The target is a DUF3144 domain-containing protein, and the sequence here may represent just one domain of it.

Target sequence: MSDAEQHKYCTNKFIELANQLKGENIDTTLISGALMTASGIYSTYVAAGNDGALEPSGVEKVVTLYRRTLEHHQKVKRSQLEGASAGEGDGGQWSGTES

The site is mostly helical. It offers nonpolar side chains such as Val46, Ala47, Val62 and Leu65, along with the charges of Asp3, Glu60, Lys61 and Arg68. His7, near the N-terminus, also belongs to it.

The binder is an antibody Fv, with this starting sequence: VH: QVQLVESGGGVVKPGGSLRVSCVVSGFNIFRYEMHWVRQAPGKGLEWVSSIEVFTGIPNYAESVKGRFTISRDNAKNSLYLQMNSLRAEDTAVYYCARDGPLFSKGDSFEPWGQGTLVTVSS VL: QAVVTQPPSVSGAPGQRVIISCTGSGSSSFERNDVHWYQQLPGTAPKLLIYGNNKRASGVPDRFSGSKSGTSASLAITGLQAEDEADYYCQSDDYIRGLVFGGGTKLTVL

Folding the sequences together gives this model.
């Protein structure tokens, strides 16, 4: 399985887990915040191991990627809304996949 | 051995199109932010475009936005720049360059390719 | 629109020390971001010299050094040699504009 396929697989597994937690009646705001917190913890581990920290420039690189990812998703959502008929499809669960 | 090899440069008339390519080896292009940087004859370096690590989100310098398209083919480990509506000021050597890994403490652009010359001339 | 400024040229005699400056204008993002330095010998692709403000790339002699303070970064070359004659570029990240290069500095060895 290629790196791109593994990345997509992991992304889908995280979304599946978020939906599972929602099904356990955990508030989606808490779930969203937890995903951000977990990402920060894991990114620090990957870059600096258990004993290190990111340099300020490393923090900026990670924040920049997240900002651009979030902004891109808003463009995708706006495109769907301009399509008029693409409304909400699954009763409040996030069902978006990468386009 | 990390290598980047550009190709596809040539002579094209104003208003024409050209695609330049960069084939990489020694690393997986999906794991790095990749860039195109150009240099007009006798001039300095100018950033042109980048494609984000993982997500593949493109970014463009204002001077090329709407005319150039960056893309990658992860299976071929290749980066592309499609250049449309070419102008005389687009004449330059086009370099591809790898940015440091996202979770690295300090790598920057290394290596660069050797460049490919694009000449826009009537 | 000049976000990062370098002097167009500097010169020095063999054995001397020269400093090439790199100044970010009107932007707090320069202060937060690392500055990198590249050497470009005539007819070749740029080569990384200094990354992360002050770290030498592999194979770069210790007579090359970098520093950064506030809105200014510097490349210092001591023990100047004839082969150091090249163009030198600083580079900083800018989230809105992508990468930002200085205009380049031509170093002449007298």
């Amino acid at each position: 399985m290629s790196d791109a396929e593994q990345h997509k697989y992991c992304t889908n597994k995280f979304i599946e887990l978020a939906n599972q937690l929602k099904g356990e009646n955990i508030d989606t705001t808490l779930i969203s915040g937890a995903l951000m917190t977990a990402s920060g913890i894991y990114s620090t581990y990957v870059a600096a191991g258990n004993d290190g920290a990111l340099e300020p420039s490393g923090v900026e690189k990670v924040v920049t990627l997240y900002r651009r990812t979030l902004e891109h998703h808003q463009k995708v959502k706006r495109s769907q809304l301009e399509g008029a008929s693409a409304g909400e499809g699954d009763g409040g669960q996030w069902s978006g996949t990468e386009s | 051995q990390v290598q980047l090899v550009e190709s596809g440069g040539g002579v094209v008339k104003p208003g024409g199109s050209l695609r330049v390519s960069c084939v990489v080896s020694g690393f997986n292009i999906f794991r790095y932010e990749m860039h195109w940087v150009r240099q007009a004859p006798g001039k300095g370096l100018e950033w042109v475009s980048s494609i984000e690590v993982f997500t593949g989100i493109p970014n463009y310098a204002e001077s090329v936005k709407g005319r150039f398209t960056i893309s990658r083919d992860n299976a071929k480990n290749s980066l592309y720049l499609q250049m449309n509506s070419l102008r005389a000021e687009d004449t330059a050597v086009y370099y591809c360059a790898r940015d440091g890994p996202l979770f690295s403490k300090g790598d920057s652009f290394e290596p660069w390719g050797q460049g490919t010359l694009v000449t826009v001339s009537s | 629109q000049a976000v990062v400024t370098q002097p167009p040229s500097v010169s020095g005699a063999p054995g001397q020390r020269v400093i090439i400056s790199c100044t970010g204008s009107g932007s707090s993002s320069f202060e937060r971001n690392d500055v990198h330095w590249y050497q470009q010998l005539p007819g070749t692709a740029p080569k990384l010299l200094i990354y992360g403000n002050n770290k030498r790339a592999s194979g770069v002699p210790d007579r090359f050094s970098g520093s950064k303070s506030g809105t200014s970064a510097s490349l210092a070359i001591t023990g100047l040699q004839a082969e150091d004659e090249a163009d030198y570029y600083c580079q900083s990240d800018d989230y809105i504009r992508g990468l930002v290069f200085g205009g380049g500095t031509k170093l002449t060895v007298l």

Heavy-chain residues carry the prefix H: and light-chain residues L:, numbered sequentially along each chain. Residues without a prefix are the target's. Each candidate is made from, and compared with, the template, meaning the best design so far. However believable they look, all the structures and binding effects here are computed, not measured.

What does L:p.Tyr95Asp do in CDR-L3?

Prediction: Binding stays about the same. The tyrosine rests against Thr64 and makes a backbone hydrogen bond with Arg68. Aspartate gives up both and makes a backbone hydrogen bond with Arg67, so the ring seems dispensable. The template is unchanged.

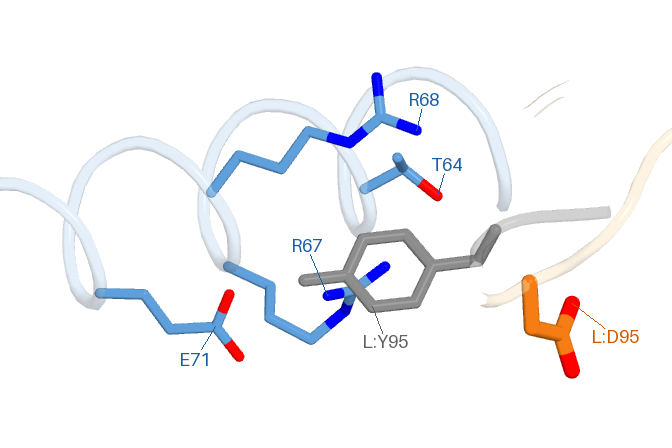
L:p.Tyr95Asp beside Thr64, Arg67, Arg68 and Glu71, with the old side chain in gray, the new one in orange and target residues in blue. Dashes in these pictures mark polar contacts in a single prediction; the discussion ignores those that don't recur across predictions.

How does the combination H:p.Phe30Tyr/p.Ile57Val/p.Lys105Arg fare?

Prediction: This candidate is a poorer predicted binder and is set aside. In the template, H:Phe30 in CDR-H1 lies against Asp3, Ala4 and His7, H:Ile57 in CDR-H2 meets Arg68 and His72, and H:Lys105 in CDR-H3 only grazes the target. The candidate cannot be placed reliably, so its contacts are unknown. An added hydroxyl at 30 or a shorter side chain at 57 could disturb packing, but no single substitution can be blamed.

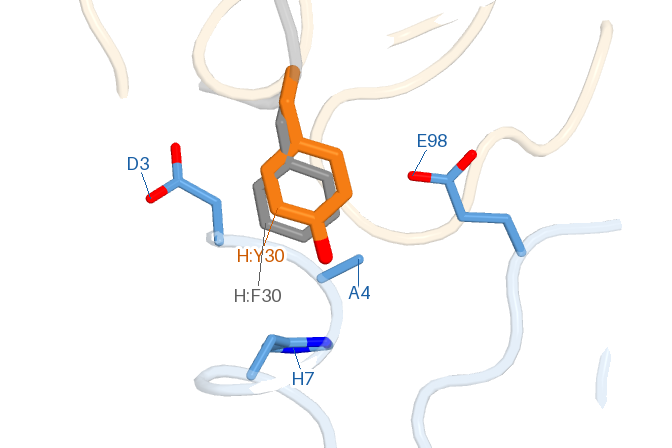
H:p.Phe30Tyr with Asp3, Ala4, His7 and Glu98.

What happens with L:p.Tyr95Phe?

Prediction: The candidate is predicted to bind about as well as the template, which stays. Phenylalanine keeps the ring, yet the contacts with Thr64 and Arg68 lapse and nothing stable replaces them. Together with the aspartate result, this suggests that the position contributes little.

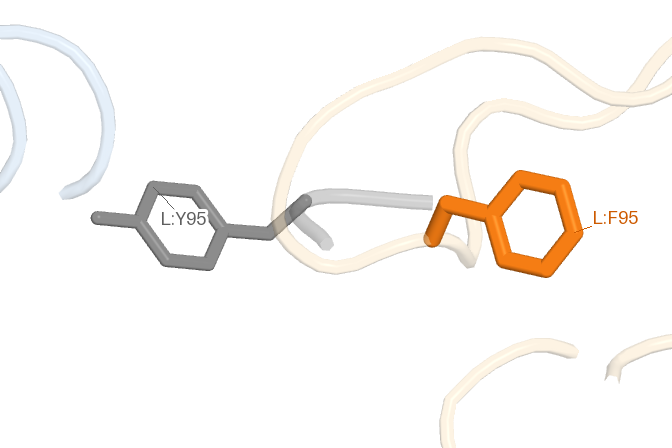
L:p.Tyr95Phe, with the old binder laid onto the new pose and no target residue near enough to draw.

What is the effect of H:p.Glu52Asp in CDR-H2?

Prediction: The substitution is predicted to boost binding. Glutamate touches Leu65 and Arg68 and forms a salt bridge with the arginine. Aspartate, one methylene shorter, keeps the salt bridge and the Leu65 contact but no longer packs against Arg68. No contact is added, so the reason is uncertain, though a less flexible side chain may hold the same charge pair at lower cost. This candidate becomes the template.

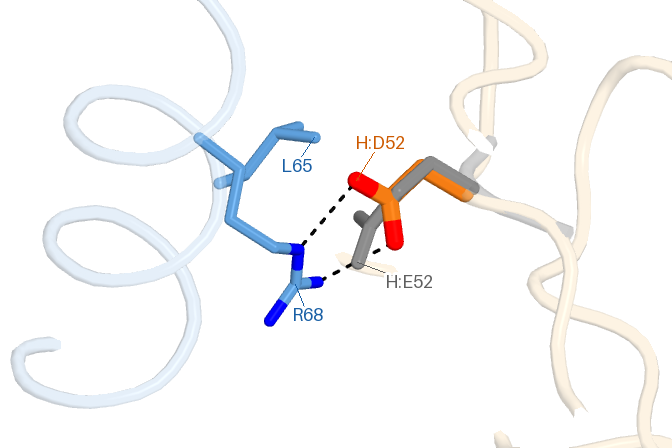
H:p.Glu52Asp with Leu65 and Arg68.

How does H:p.Asn28Val in CDR-H1 compare?

Prediction: Binding is essentially unaltered. Asparagine hydrogen-bonds to Asp3, whereas nonpolar valine only brushes it. That bond appears to be worth little, perhaps because H:Arg31 also engages Asp3 through a salt bridge. The template keeps its asparagine.

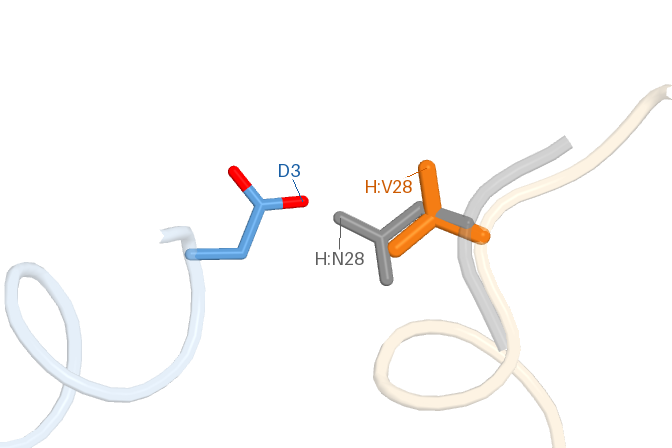
H:p.Asn28Val next to Asp3.

What follows from H:p.Gly56Thr in CDR-H2?

Prediction: The candidate is predicted to bind far worse and is dropped. The glycine hardly reaches Glu98 in the target's C-terminal tail, and the threonine version has no dependable pose. So faint a contact does not explain the loss. Glycine allows backbone angles that a branched residue resists, so the loop's shape may be at stake.

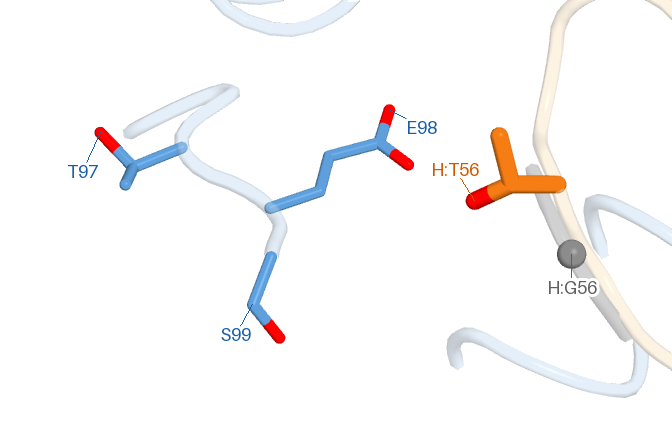
H:p.Gly56Thr with Thr97, Glu98 and Ser99.

What about H:p.Pro58Asn, in the same loop?

Prediction: This is a much poorer predicted binder, and the proline stays. It has no consistent target contact in the template, yet with asparagine the complex cannot be modelled with confidence. Proline restricts the backbone and may help position the neighbouring residues that face Arg68.

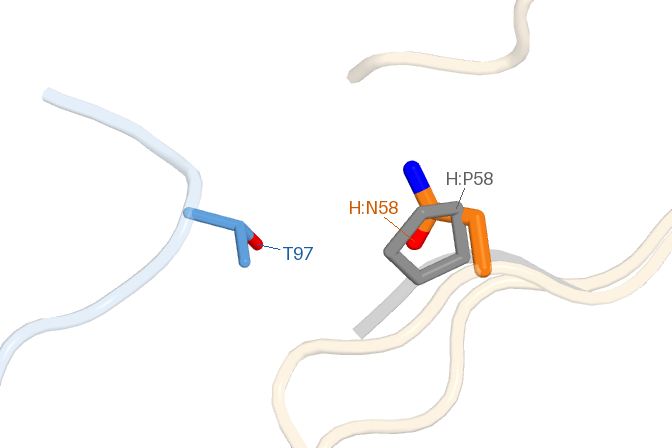
H:p.Pro58Asn near Thr97, with the variant laid onto the earlier design's pose.

How does H:p.Phe103Asn in CDR-H3 turn out?

Prediction: It is predicted to diminish binding. Phenylalanine covers Ser43, Val46, Ala47 and Val62. Asparagine reaches only Ala47, touching it and hydrogen-bonding to its backbone, while H:Pro101 and H:Gly106 gain backbone hydrogen bonds with Lys61. These polar gains apparently do not repay the loss of a ring on a largely nonpolar patch. The template stands.

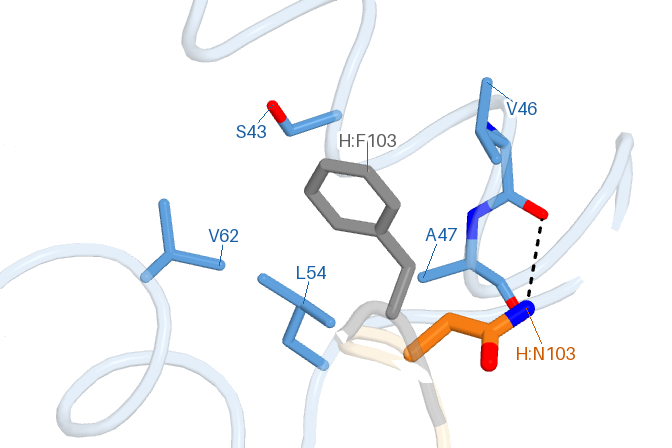
H:p.Phe103Asn with Ser43, Val46, Ala47, Leu54 and Val62.

What does L:p.Arg32Ala do in CDR-L1?

Prediction: The candidate is predicted to bind worse, so arginine is retained. Its salt bridge with Glu60 disappears, and the small, uncharged alanine makes only glancing contact with Pro56 and Ser57. The charge pair probably helps secure the light chain.

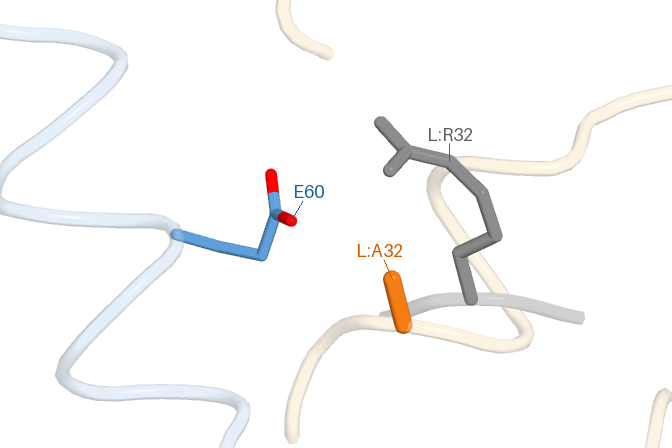
L:p.Arg32Ala beside Glu60.

What comes of H:p.Asn59Ser in CDR-H2?

Prediction: There is no appreciable change in binding, and none to the template. Asparagine sits against Arg68, while the shorter serine scarcely reaches it. This contact seems to be a minor one.

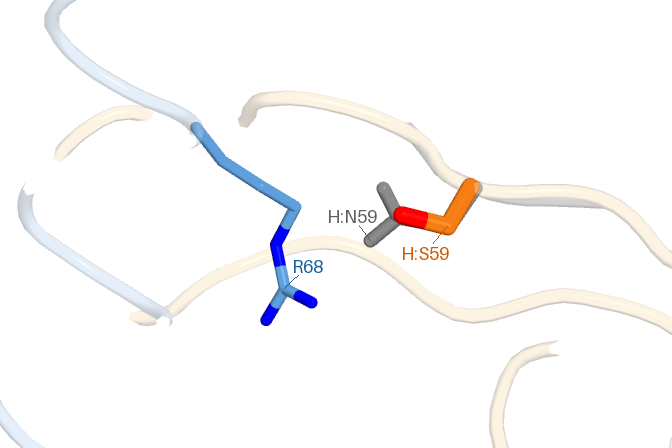
H:p.Asn59Ser beside Arg68.

How does H:p.Asp99Leu in CDR-H3 fare?

Prediction: The result is a poorer predicted binder, which is not kept. Aspartate forms a salt bridge with Lys61. Leucine has no charge to offer and finds no lasting contact, which suggests that the lysine is better served by an acidic partner.

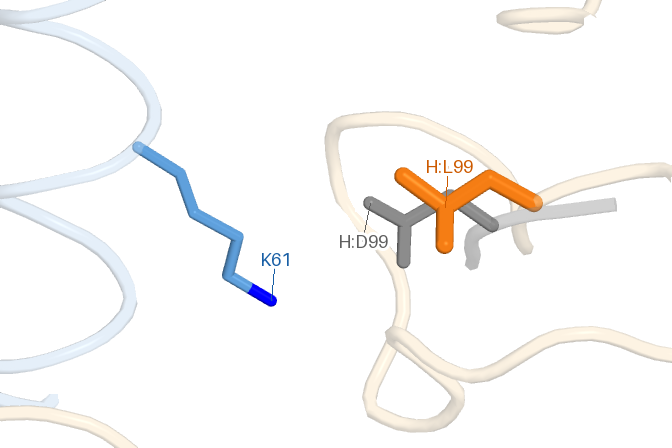
H:p.Asp99Leu beside Lys61.

What is the effect of H:p.Leu102Trp, also in CDR-H3?

Prediction: This candidate is predicted to bind better. Leucine touches Lys61, Val62 and Leu65. Tryptophan keeps these, extends to Ser43, Val46 and Gly58, and hydrogen-bonds to the backbone of Ser43. Its neighbour H:Phe103 gives up Ser43 and Val62. The indole probably suits this spot because it combines a broad nonpolar face with a hydrogen-bond donor. The template now carries H:Asp52 and H:Trp102.

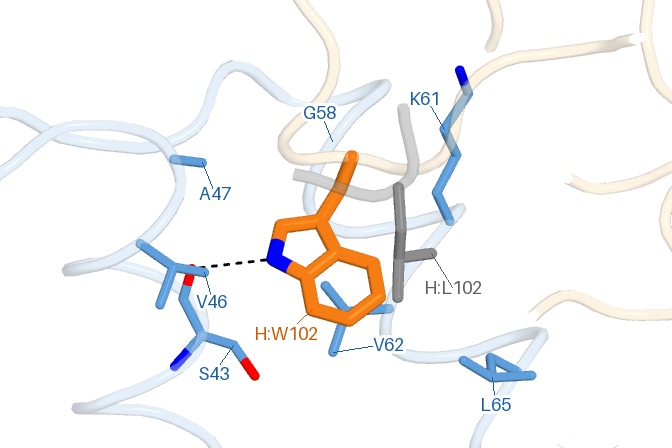
H:p.Leu102Trp with Ser43, Val46, Ala47, Gly58, Lys61, Val62 and Leu65.

What happens with H:p.Phe30Ser in CDR-H1?

Prediction: Binding is predicted to diminish sharply, and the candidate is discarded. Small, polar serine replaces the ring that lies on Asp3, Ala4 and His7, and no trustworthy pose emerges. The phenylalanine may anchor the binder to this helix, support its own loop, or both.

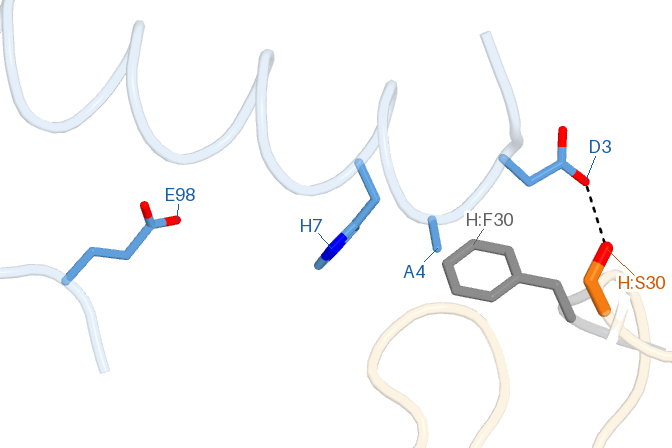
H:p.Phe30Ser with Asp3, Ala4, His7 and Glu98.

How does L:p.Asn33Ser in CDR-L1 compare?

Prediction: It makes a poorer predicted binder, so the template is kept. Asparagine only skims Ser57 and Glu60, and serine holds no regular contact. Meanwhile, H:Trp102 loses its hydrogen bond to Ser43 and its packing against Ser43 and Val46. The asparagine may therefore act indirectly, helping to seat the heavy-chain loop.

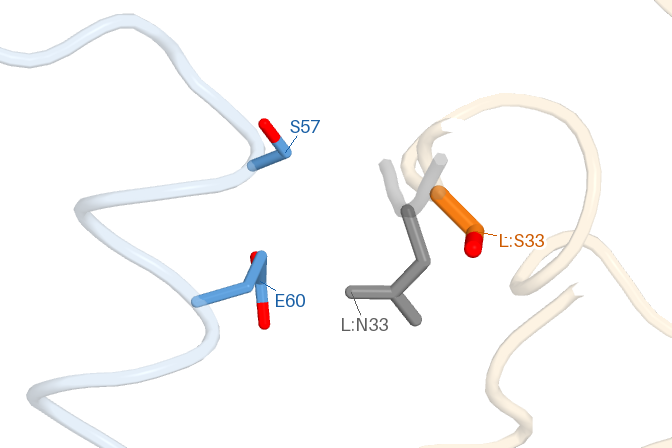
L:p.Asn33Ser with Ser57 and Glu60.

What does the combination H:p.Phe30Ser/p.Thr55Leu/p.Gly56Val do?

Prediction: The candidate is predicted to bind far worse and is not carried forward. It removes the ring at 30 and enlarges two CDR-H2 residues with only slight contacts: H:Thr55 near Leu65, Thr69, Trp94 and Glu98, and H:Gly56 near Thr97. No reliable pose results. Serine at 30 is predicted to be very damaging alone, as is another branched residue at 56, so nothing can be concluded about leucine at 55.

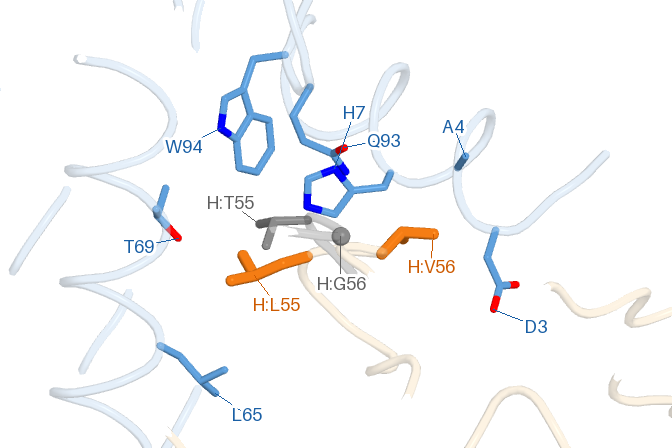
H:p.Thr55Leu/p.Gly56Val with Asp3, Ala4, His7, Leu65, Thr69, Gln93 and Trp94.

What does the combination H:p.Glu33Lys/p.Val53Pro/p.Phe103Trp do?

Prediction: This candidate is a better predicted binder and becomes the template. In CDR-H1, the glutamate's salt bridge with Arg68 gives way to a lysine that puts positive charge near the arginine, normally an unfavorable arrangement. Proline at 53 in CDR-H2 touches Leu65 as valine does, and tryptophan at 103 keeps the phenylalanine's contacts with Val46 and Ala47.

The pose also shifts. H:Asp52 and H:Ile57 gain packing against Arg68, and H:Phe54 against Leu65. In exchange, H:Ile57 leaves Thr69, H:Trp102 leaves Val46, and H:Asn59 loses a hydrogen bond to Arg68. A stiffer loop or a larger ring might outweigh the repulsion, but the three substitutions are not separated, so none can take the credit.

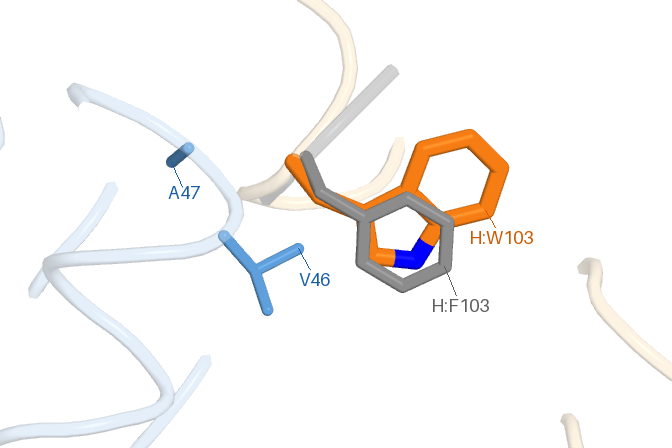
H:p.Phe103Trp with Val46 and Ala47.

The best design overall carries H:p.Glu33Lys/p.Glu52Asp/p.Val53Pro/p.Leu102Trp/p.Phe103Trp, with the light chain unchanged. It is predicted to bind far better than the starting design, and its interface is modelled with confidence.

Final sequence: VH: QVQLVESGGGVVKPGGSLRVSCVVSGFNIFRYKMHWVRQAPGKGLEWVSSIDPFTGIPNYAESVKGRFTISRDNAKNSLYLQMNSLRAEDTAVYYCARDGPWWSKGDSFEPWGQGTLVTVSS VL: QAVVTQPPSVSGAPGQRVIISCTGSGSSSFERNDVHWYQQLPGTAPKLLIYGNNKRASGVPDRFSGSKSGTSASLAITGLQAEDEADYYCQSDDYIRGLVFGGGTKLTVL

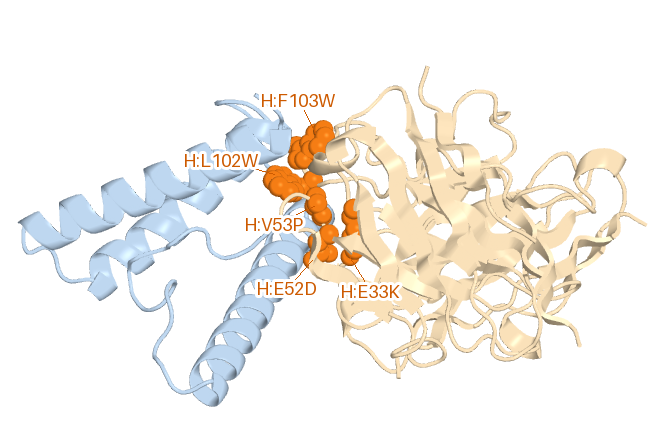
The whole final complex, with the target in pale blue, the binder in pale orange and the side chains that differ from the start as orange spheres.

For this target, the predictions favor large aromatic side chains in CDR-H3: tryptophan at H:102, spanning Ser43, Val62 and Leu65, and an aromatic ring at H:103 over Val46 and Ala47. They also favor phenylalanine at H:30 against Asp3, Ala4 and His7. Around these, they favor opposite charges, with aspartate at H:52 for Arg68, aspartate at H:99 for Lys61 and arginine at L:32 for Glu60. Lysine at H:33 and proline at H:53 are supported only as part of their combination.

H:28, H:59 and L:95 tolerate the replacements tried. The predictions argue against small polar residues in place of the rings at H:30 and H:103, and against removing the charges at H:99 and L:32. They also favor leaving H:Gly56, H:Pro58 and L:Asn33 alone, since these may shape the binding loops even where they make little direct contact.